# Substitutions in a minibinder against a Nocardioides PASTA domain-containing protein

The target, a PASTA domain-containing protein from Nocardioides, is shown in full or possibly as one domain: MRRLAGLVLALTTTGVLMAGCGDPKVSPEEGAEGTAASRAEVEEAVREVADVARGAGLEVGRLTGGWSVCTPEPPSLEYDAGGGGDPGDLSPAAMVAKVTDALEAAGWKVENAGTDPRPYGVLTRGDLRASVGVSRRYPGQVTVGVVGPCVDTTNEQDDLLGETYDVPLD

The starting design is a 75-residue minibinder: SQEELIEEALEILEEYIPQEEAPETLEEFRELAKKLDTPEERLKLIKKAMIIIREFPLLPFKREIEQEVVEIIKE

This is the structural model for those sequences.
Amino acid sequence: MRRLAGLVLALTTTGVLMAGCGDPKVSPEEGAEGTAASRAEVEEAVREVADVARGAGLEVGRLTGGWSVCTPEPPSLEYDAGGGGDPGDLSPAAMVAKVTDALEAAGWKVENAGTDPRPYGVLTRGDLRASVGVSRRYPGQVTVGVVGPCVDTTNEQDDLLGETYDVPLD
Amino acid sequence: SQEELIEEALEILEEYIPQEEAPETLEEFRELAKKLDTPEERLKLIKKAMIIIREFPLLPFKREIEQEVVEIIKE
Repeated sequence: MRRLAGLVLALTTTGVLMAGCGDPKVSPEEGAEGTAASRAEVEEAVREVADVARGAGLEVGRLTGGWSVCTPEPPSLEYDAGGGGDPGDLSPAAMVAKVTDALEAAGWKVENAGTDPRPYGVLTRGDLRASVGVSRRYPGQVTVGVVGPCVDTTNEQDDLLGETYDVPLD
Repeated sequence: SQEELIEEALEILEEYIPQEEAPETLEEFRELAKKLDTPEERLKLIKKAMIIIREFPLLPFKREIEQEVVEIIKE
């Protein structure tokens, strides 16, 4: 085991030309494991967020998730999941505020809230970020979501981009 | 049509790019959009769209925009 320190030093001496900017920080197998772990954590968290939103009166229906780009070089991805629906008897803005307050009461920390370009709240818990907002895509609806941290990957994980996954409600 | 759908995606992306940068920033997207015959070509366009959207990190509604653009590209 102590021999590894000497080998690492020798590799760093010759590796200047081999370790270009943007080289992946992980193996493809580590990227696959890290992405799978982060997806599972985010999907559990978004189900919890949906339950809180539902308790506040938001009709949260289908939850879906997908991968997006954090950095292209070195490569990293982040998983996001969410859904939303009808605010019922409340205005969309009032529902955003109510869900934000409910998430804070459930242990999330409010990091930012505002009305520009539309009412929203952003909250954190650990390395997760939750969001609540008035939908741009579906007028009159309110959305909730959770995004995980950037996960170091290789280009082997780029096939994850563009896939949409169903996330079961509890 | 595919051309109408790609123009819809471009309109969404242009909303979040400074107007003075929009022609150059979107040129590569338009070039990639000309050839969408294979899943690999569509993936390249999806990745380019995500990189474009990522360049505006103060966008609190990023997830919804990305989903909308990705769905358009996959159709």

The site is a face of target strands bordered by loops and a short helix. Binder helix 3 lies against target V69, D158 and L161. The following loop reaches target R118 and Y120, and helix 4 runs between acidic target D80 and basic target R136 and R137.

All structures and outcomes here are computed predictions, with no assay behind them. Each mutant is made from and compared with the parent, the best design so far. Substitutions are always in the binder.

## Around the target's arginine-rich loops

The first mutant combines E15→F in helix 1 with V70→P in helix 4. E15 forms a salt bridge with target R136, while V70 only grazes target G162. The modelled interaction gets much weaker, and no reliable pose emerges. Phenylalanine cannot pair with a charge and proline tends to break helices, so either could be responsible.

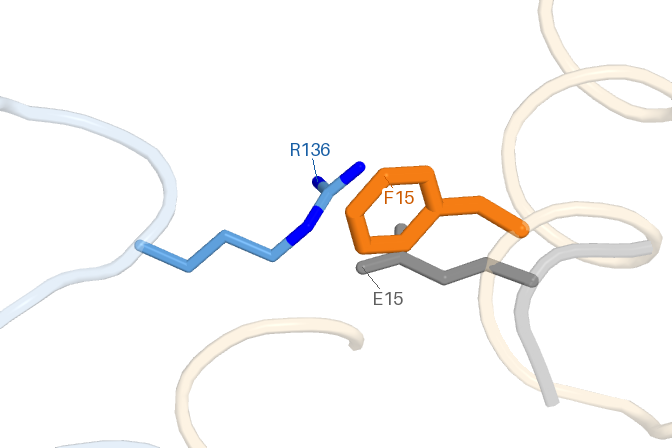
E15→F beside target R136, with the mutant laid onto the parent's pose; in close-ups, old side chains are gray, new ones orange and target residues blue. The close-ups each come from a single predicted structure, whose polar contacts are dashed; only those that persist from model to model count as bonds in the text.

Next come F61→E and E64→D. In the loop, F61 packs against target P117, R118, Y120 and G133. In helix 4, E64 lies along target S135 to R137, hydrogen bonding to the serine and to both arginines' backbone. Predicted binding is essentially unchanged. Both new residues touch the target only lightly, but negative charge near its arginines may offset the lost contacts.

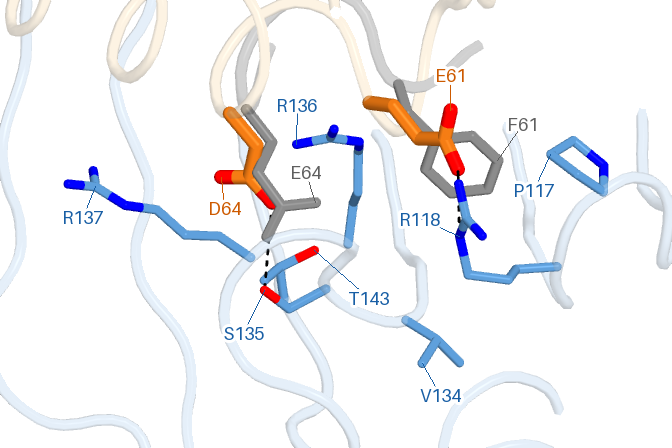
F61→E and E64→D with target P117, R118, V134 to R137 and T143.

Another mutant pairs M50→W with F61→W, enlarging both the helix 3 methionine that rests on target S68, V69 and L161 and the loop's aromatic ring. Together they are predicted to weaken binding sharply. W50 keeps the same partners and W61 adds a hydrogen bond to the backbone of target V134, but binder L43 and I46 lose their packing on target D158, L161 and G162. Added bulk may be prying helix 3 away.

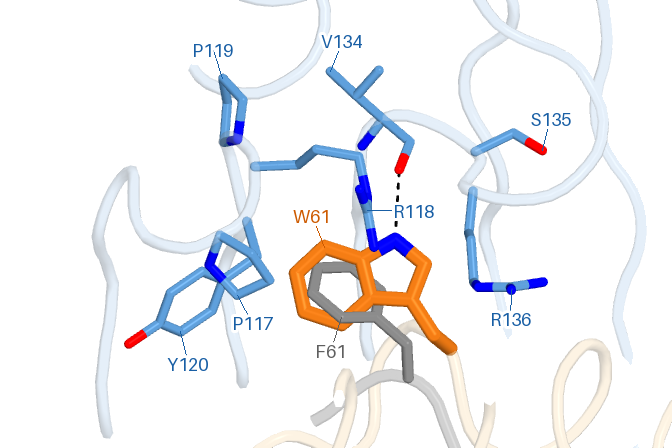
F61→W with target P117 to Y120 and V134 to R136.

## Helix 3 and the following loop

R54→L changes a helix 3 residue that packs on target C70 and hydrogen bonds to its backbone. It comes with E68→D in helix 4, where the glutamate pairs with target R136 and leans on R137. The modelled interaction holds steady. L54 keeps only the packing, while D68 bridges to both arginines, so a loss and a gain may cancel.

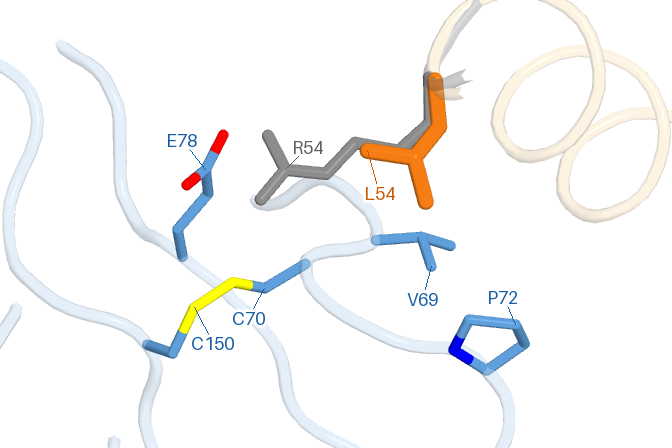
R54→L with target V69, C70, P72, E78 and C150.

F61→W now appears alone, replacing the ring that sits on target P117, R118 and Y120. This substitution is predicted to strengthen binding, and the mutant becomes the parent. W61 retains those partners, reaches target R136 and hydrogen bonds to the backbone of target V134. The indole's wider face and NH donor probably outweigh the losses, which include binder R63's salt bridge to target D80. The result also points to M50→W as the liability in the earlier pair.

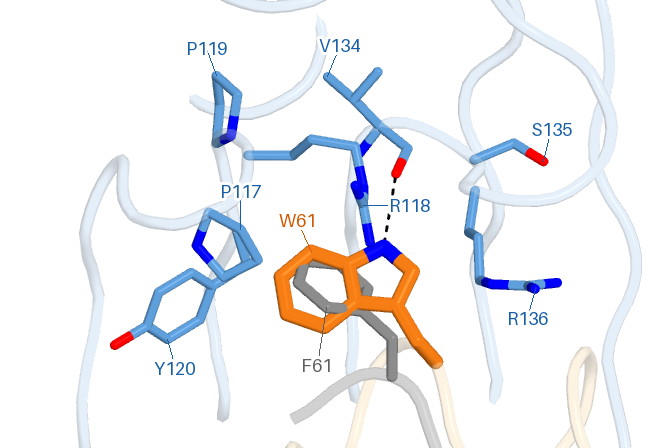
F61→W with target P117 to Y120 and V134 to R136.

The next mutant carries L5→I, at a helix 1 position with no lasting target contact, and L59→D, where the loop leucine packs on target V122 and R129. Predicted binding stays about level. I5 remains off the interface, D59 forms a salt bridge with target R129, and binder R63 regains its bridge to target D80.

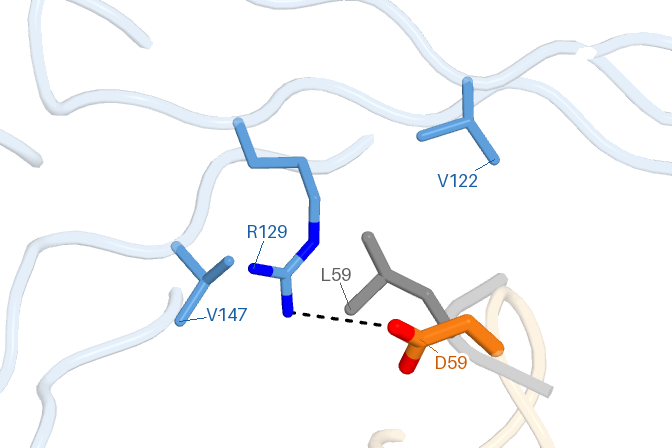
L59→D with target V122, R129 and V147.

Taken alone, L59→D replaces the same leucine against target V122 and R129. Again the modelled interaction is about as strong as the parent's, and the substitution is not kept. The same salt bridges appear, suggesting that charge pairing roughly repays the lost hydrophobic packing.

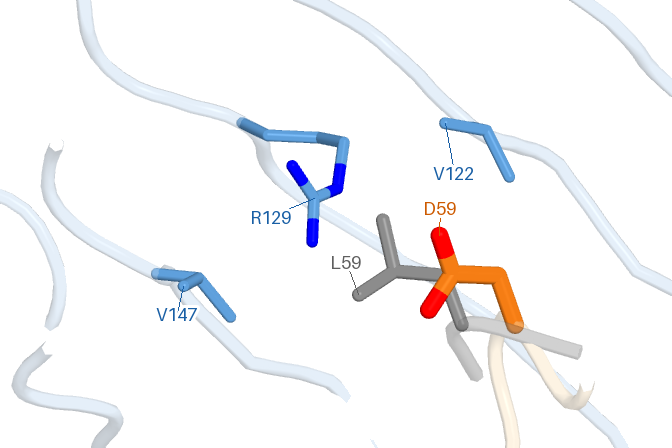
L59→D with target V122, R129 and V147.

## Along helices 3 and 4

I46→T alters a helix 3 contact with target G162. Alongside it, R63→H replaces a helix 4 arginine that hydrogen bonds to target T64 and lies across target D80, A81 and G82. The modelled interaction gets weaker. H63 keeps these partners and adds a hydrogen bond to D80, but T46 loses steady contact and binder L43 leaves target D158 and D159. A looser helix 3 is a plausible cause, though neither substitution is isolated.

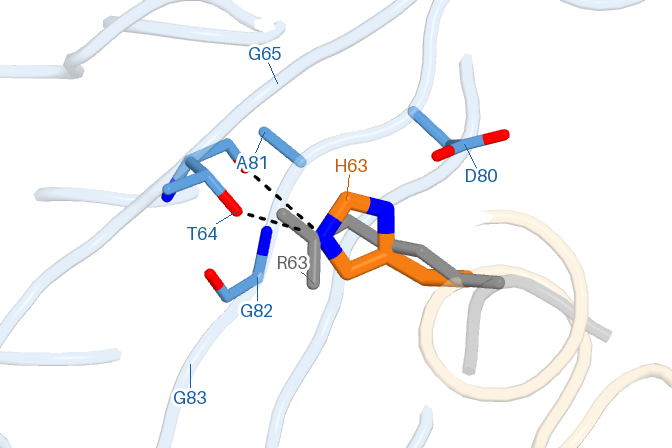
R63→H with target T64, G65 and D80 to G83.

M50→Y and K62→A follow. M50 packs on target S68, V69 and L161, while K62 hydrogen bonds to target S68 and pairs with target E78. A large drop in binding is predicted, with no dependable placement of the binder. As with tryptophan, a rigid ring may fit poorly where flexible methionine sits, but removing the lysine's polar contacts could matter as much.

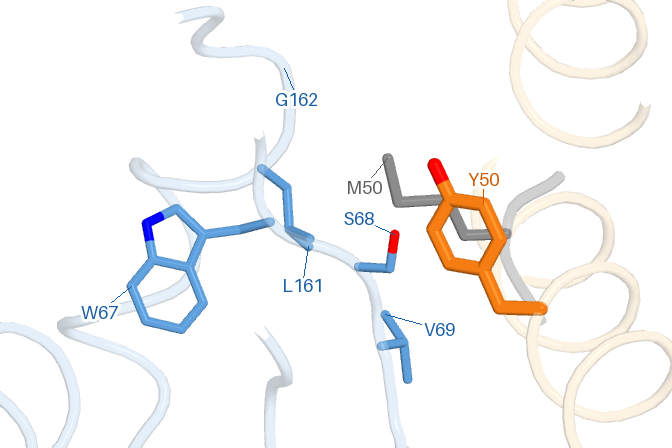
M50→Y with target W67, S68, V69, L161 and G162.

E64→R reverses the charge of the residue that hydrogen bonds to target S135 and the backbone of target R136 and packs on target R137. The modelled interaction becomes far weaker, and the pose is uncertain. Repulsion from the target's arginines is the likely reason, consistent with the earlier tolerance of aspartate.

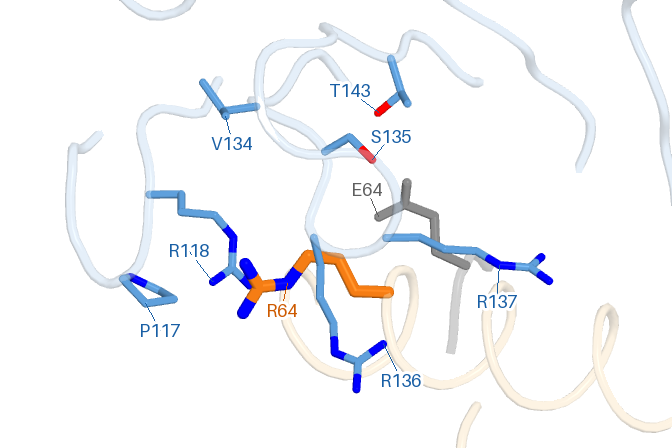
E64→R laid onto the parent's pose, with target P117, R118, V134 to R137 and T143.

E66→H and Q67→L affect helix 4 residues with only glancing contacts, E66 to target S68 and Q67 to target T64 and R137. The pair is predicted to weaken binding. The new side chains also make little contact, while binder K62 loses its hydrogen bond to target S68 and binder I46 and V70 leave target G162. The cost may therefore be indirect.

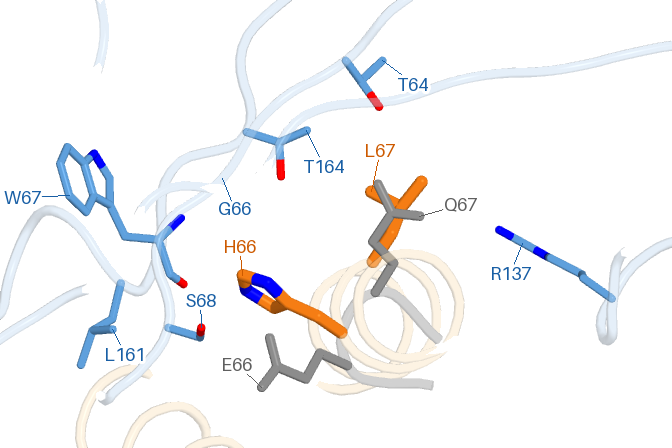
E66→H and Q67→L with target T64, G66 to S68, R137, L161 and T164.

E15→D and E66→D shorten two glutamates, one paired with target R136 and the other brushing target S68. The modelled interaction gets much weaker. D15 loses the salt bridge, D66 still barely reaches the target, and helix 3 gives up contacts with target D158, D159 and G162. Aspartate's shorter reach and lower helix propensity may both contribute.

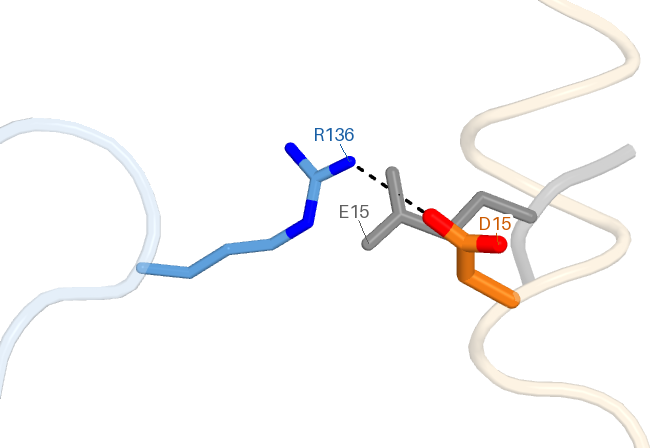
E15→D beside target R136.

## The binding face and its surroundings

E41→L, at a helix 3 position with no steady target contact, is combined with L59→D, which again replaces the leucine on target V122 and R129. This mutant is predicted to strengthen binding greatly and becomes the parent, with both substitutions carried forward.

D59 pairs with target R129, and L41 stays off the interface. Elsewhere, the backbone of binder I17 and Q19 hydrogen bonds to target R136, which loses its bridges to binder E15 and E68, and binder E20 pairs with target R118. Since L59→D alone is neutral, the gain seems to require E41→L, perhaps in concert with D59. Leucine may settle the binder's own fold, but its contacts do not explain the result.

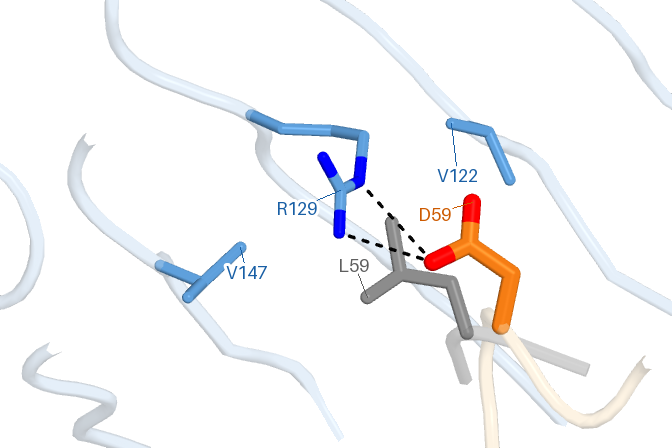
L59→D with target V122, R129 and V147.

K47→Q and I51→L both lie in helix 3. K47 packs on target D158 and L161 and forms a salt bridge with the aspartate, while I51 rests on target V69 and P72. Predicted binding weakens. L51 keeps both partners, but Q47 retains only L161, making the lost charge pair the likelier cause.

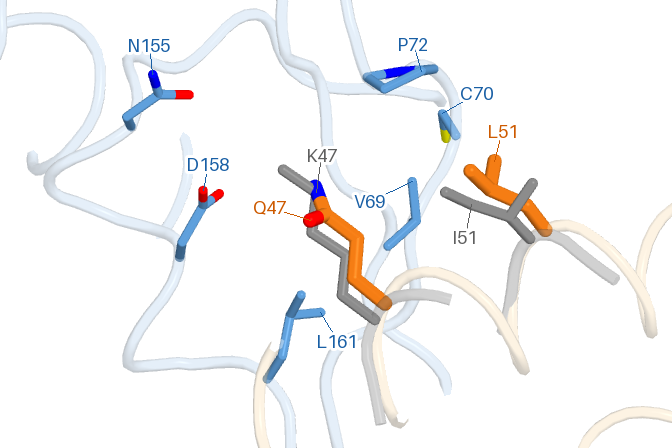
K47→Q and I51→L with target V69, C70, P72, N155, D158 and L161.

E64→W and Q67→I replace hydrogen-bonding residues of helix 4, E64 at target S135 and R136 and Q67 at target T64. The modelled interaction is far weaker. Those bonds vanish, with W64 only skimming target T143 and I67 target T164. Bulky hydrophobic groups seem ill suited to this polar patch.

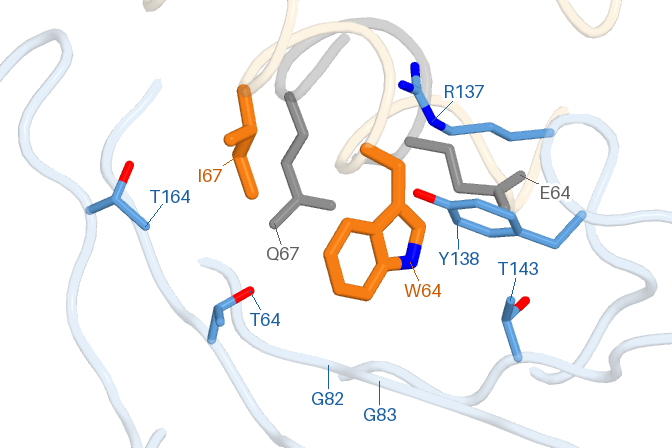
E64→W and Q67→I with target T64, G82, G83, R137, Y138, T143 and T164.

E20→M and E64→Q neutralize the loop glutamate paired with target R118 and the helix glutamate lying along target S135 to R137. This is predicted to weaken binding. M20 packs on target P117 and R118 without a salt bridge, and Q64 keeps its hydrogen bonds but loses contact with R137. Negative charge appears to matter here, although the two effects cannot be separated.

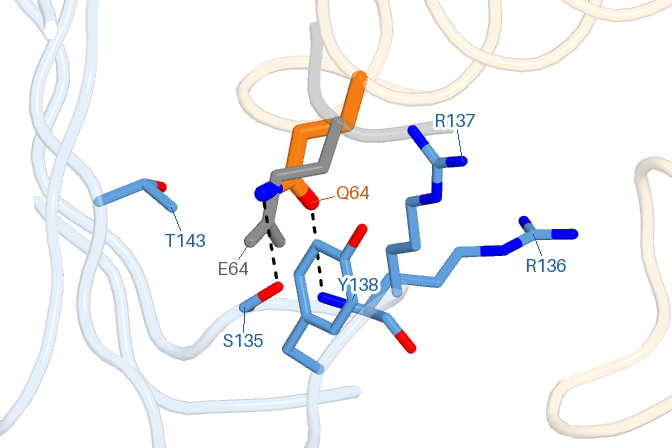
E64→Q with target S135 to Y138 and T143.

## What this target wants from a binder

The best design carries E41→L, L59→D and F61→W, and is predicted to bind far more strongly than the start: SQEELIEEALEILEEYIPQEEAPETLEEFRELAKKLDTPELRLKLIKKAMIIIREFPLDPWKREIEQEVVEIIKE

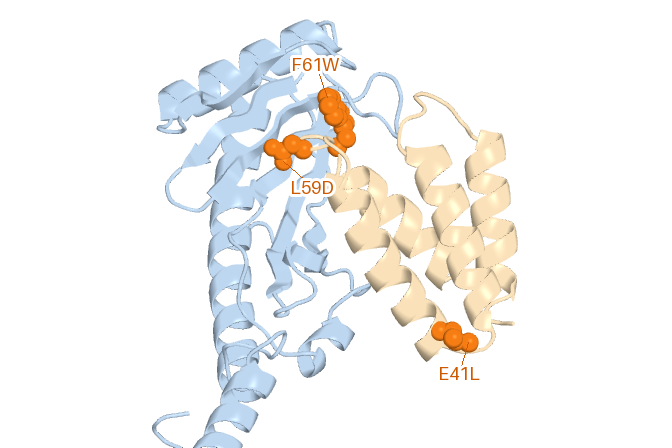
The final complex, with the target pale blue, the binder pale orange and the side chains that differ from the start as orange spheres.

The predictions favor tryptophan at binder position 61, lying against target P117, R118, Y120 and R136 and bonding to the backbone of target V134. They also favor acidic residues facing the target's arginines, most clearly at 64 and probably at 20. Aspartate at 59 pays off only when joined by leucine at 41, away from the interface.

On helix 3, the favored pattern is nonaromatic hydrophobic side chains at 43, 46, 50 and 51 against target V69, L161 and G162, with K47 paired to target D158. On helix 4, the best model keeps K62 and R63 opposite target E78 and D80, and polar Q67 at target T64.

The predictions argue against a positive charge at 64 and, on less direct evidence, against aromatic rings at 50, a bulky hydrophobe at 64, proline within helix 4 and shortening glutamates 15 and 66 together.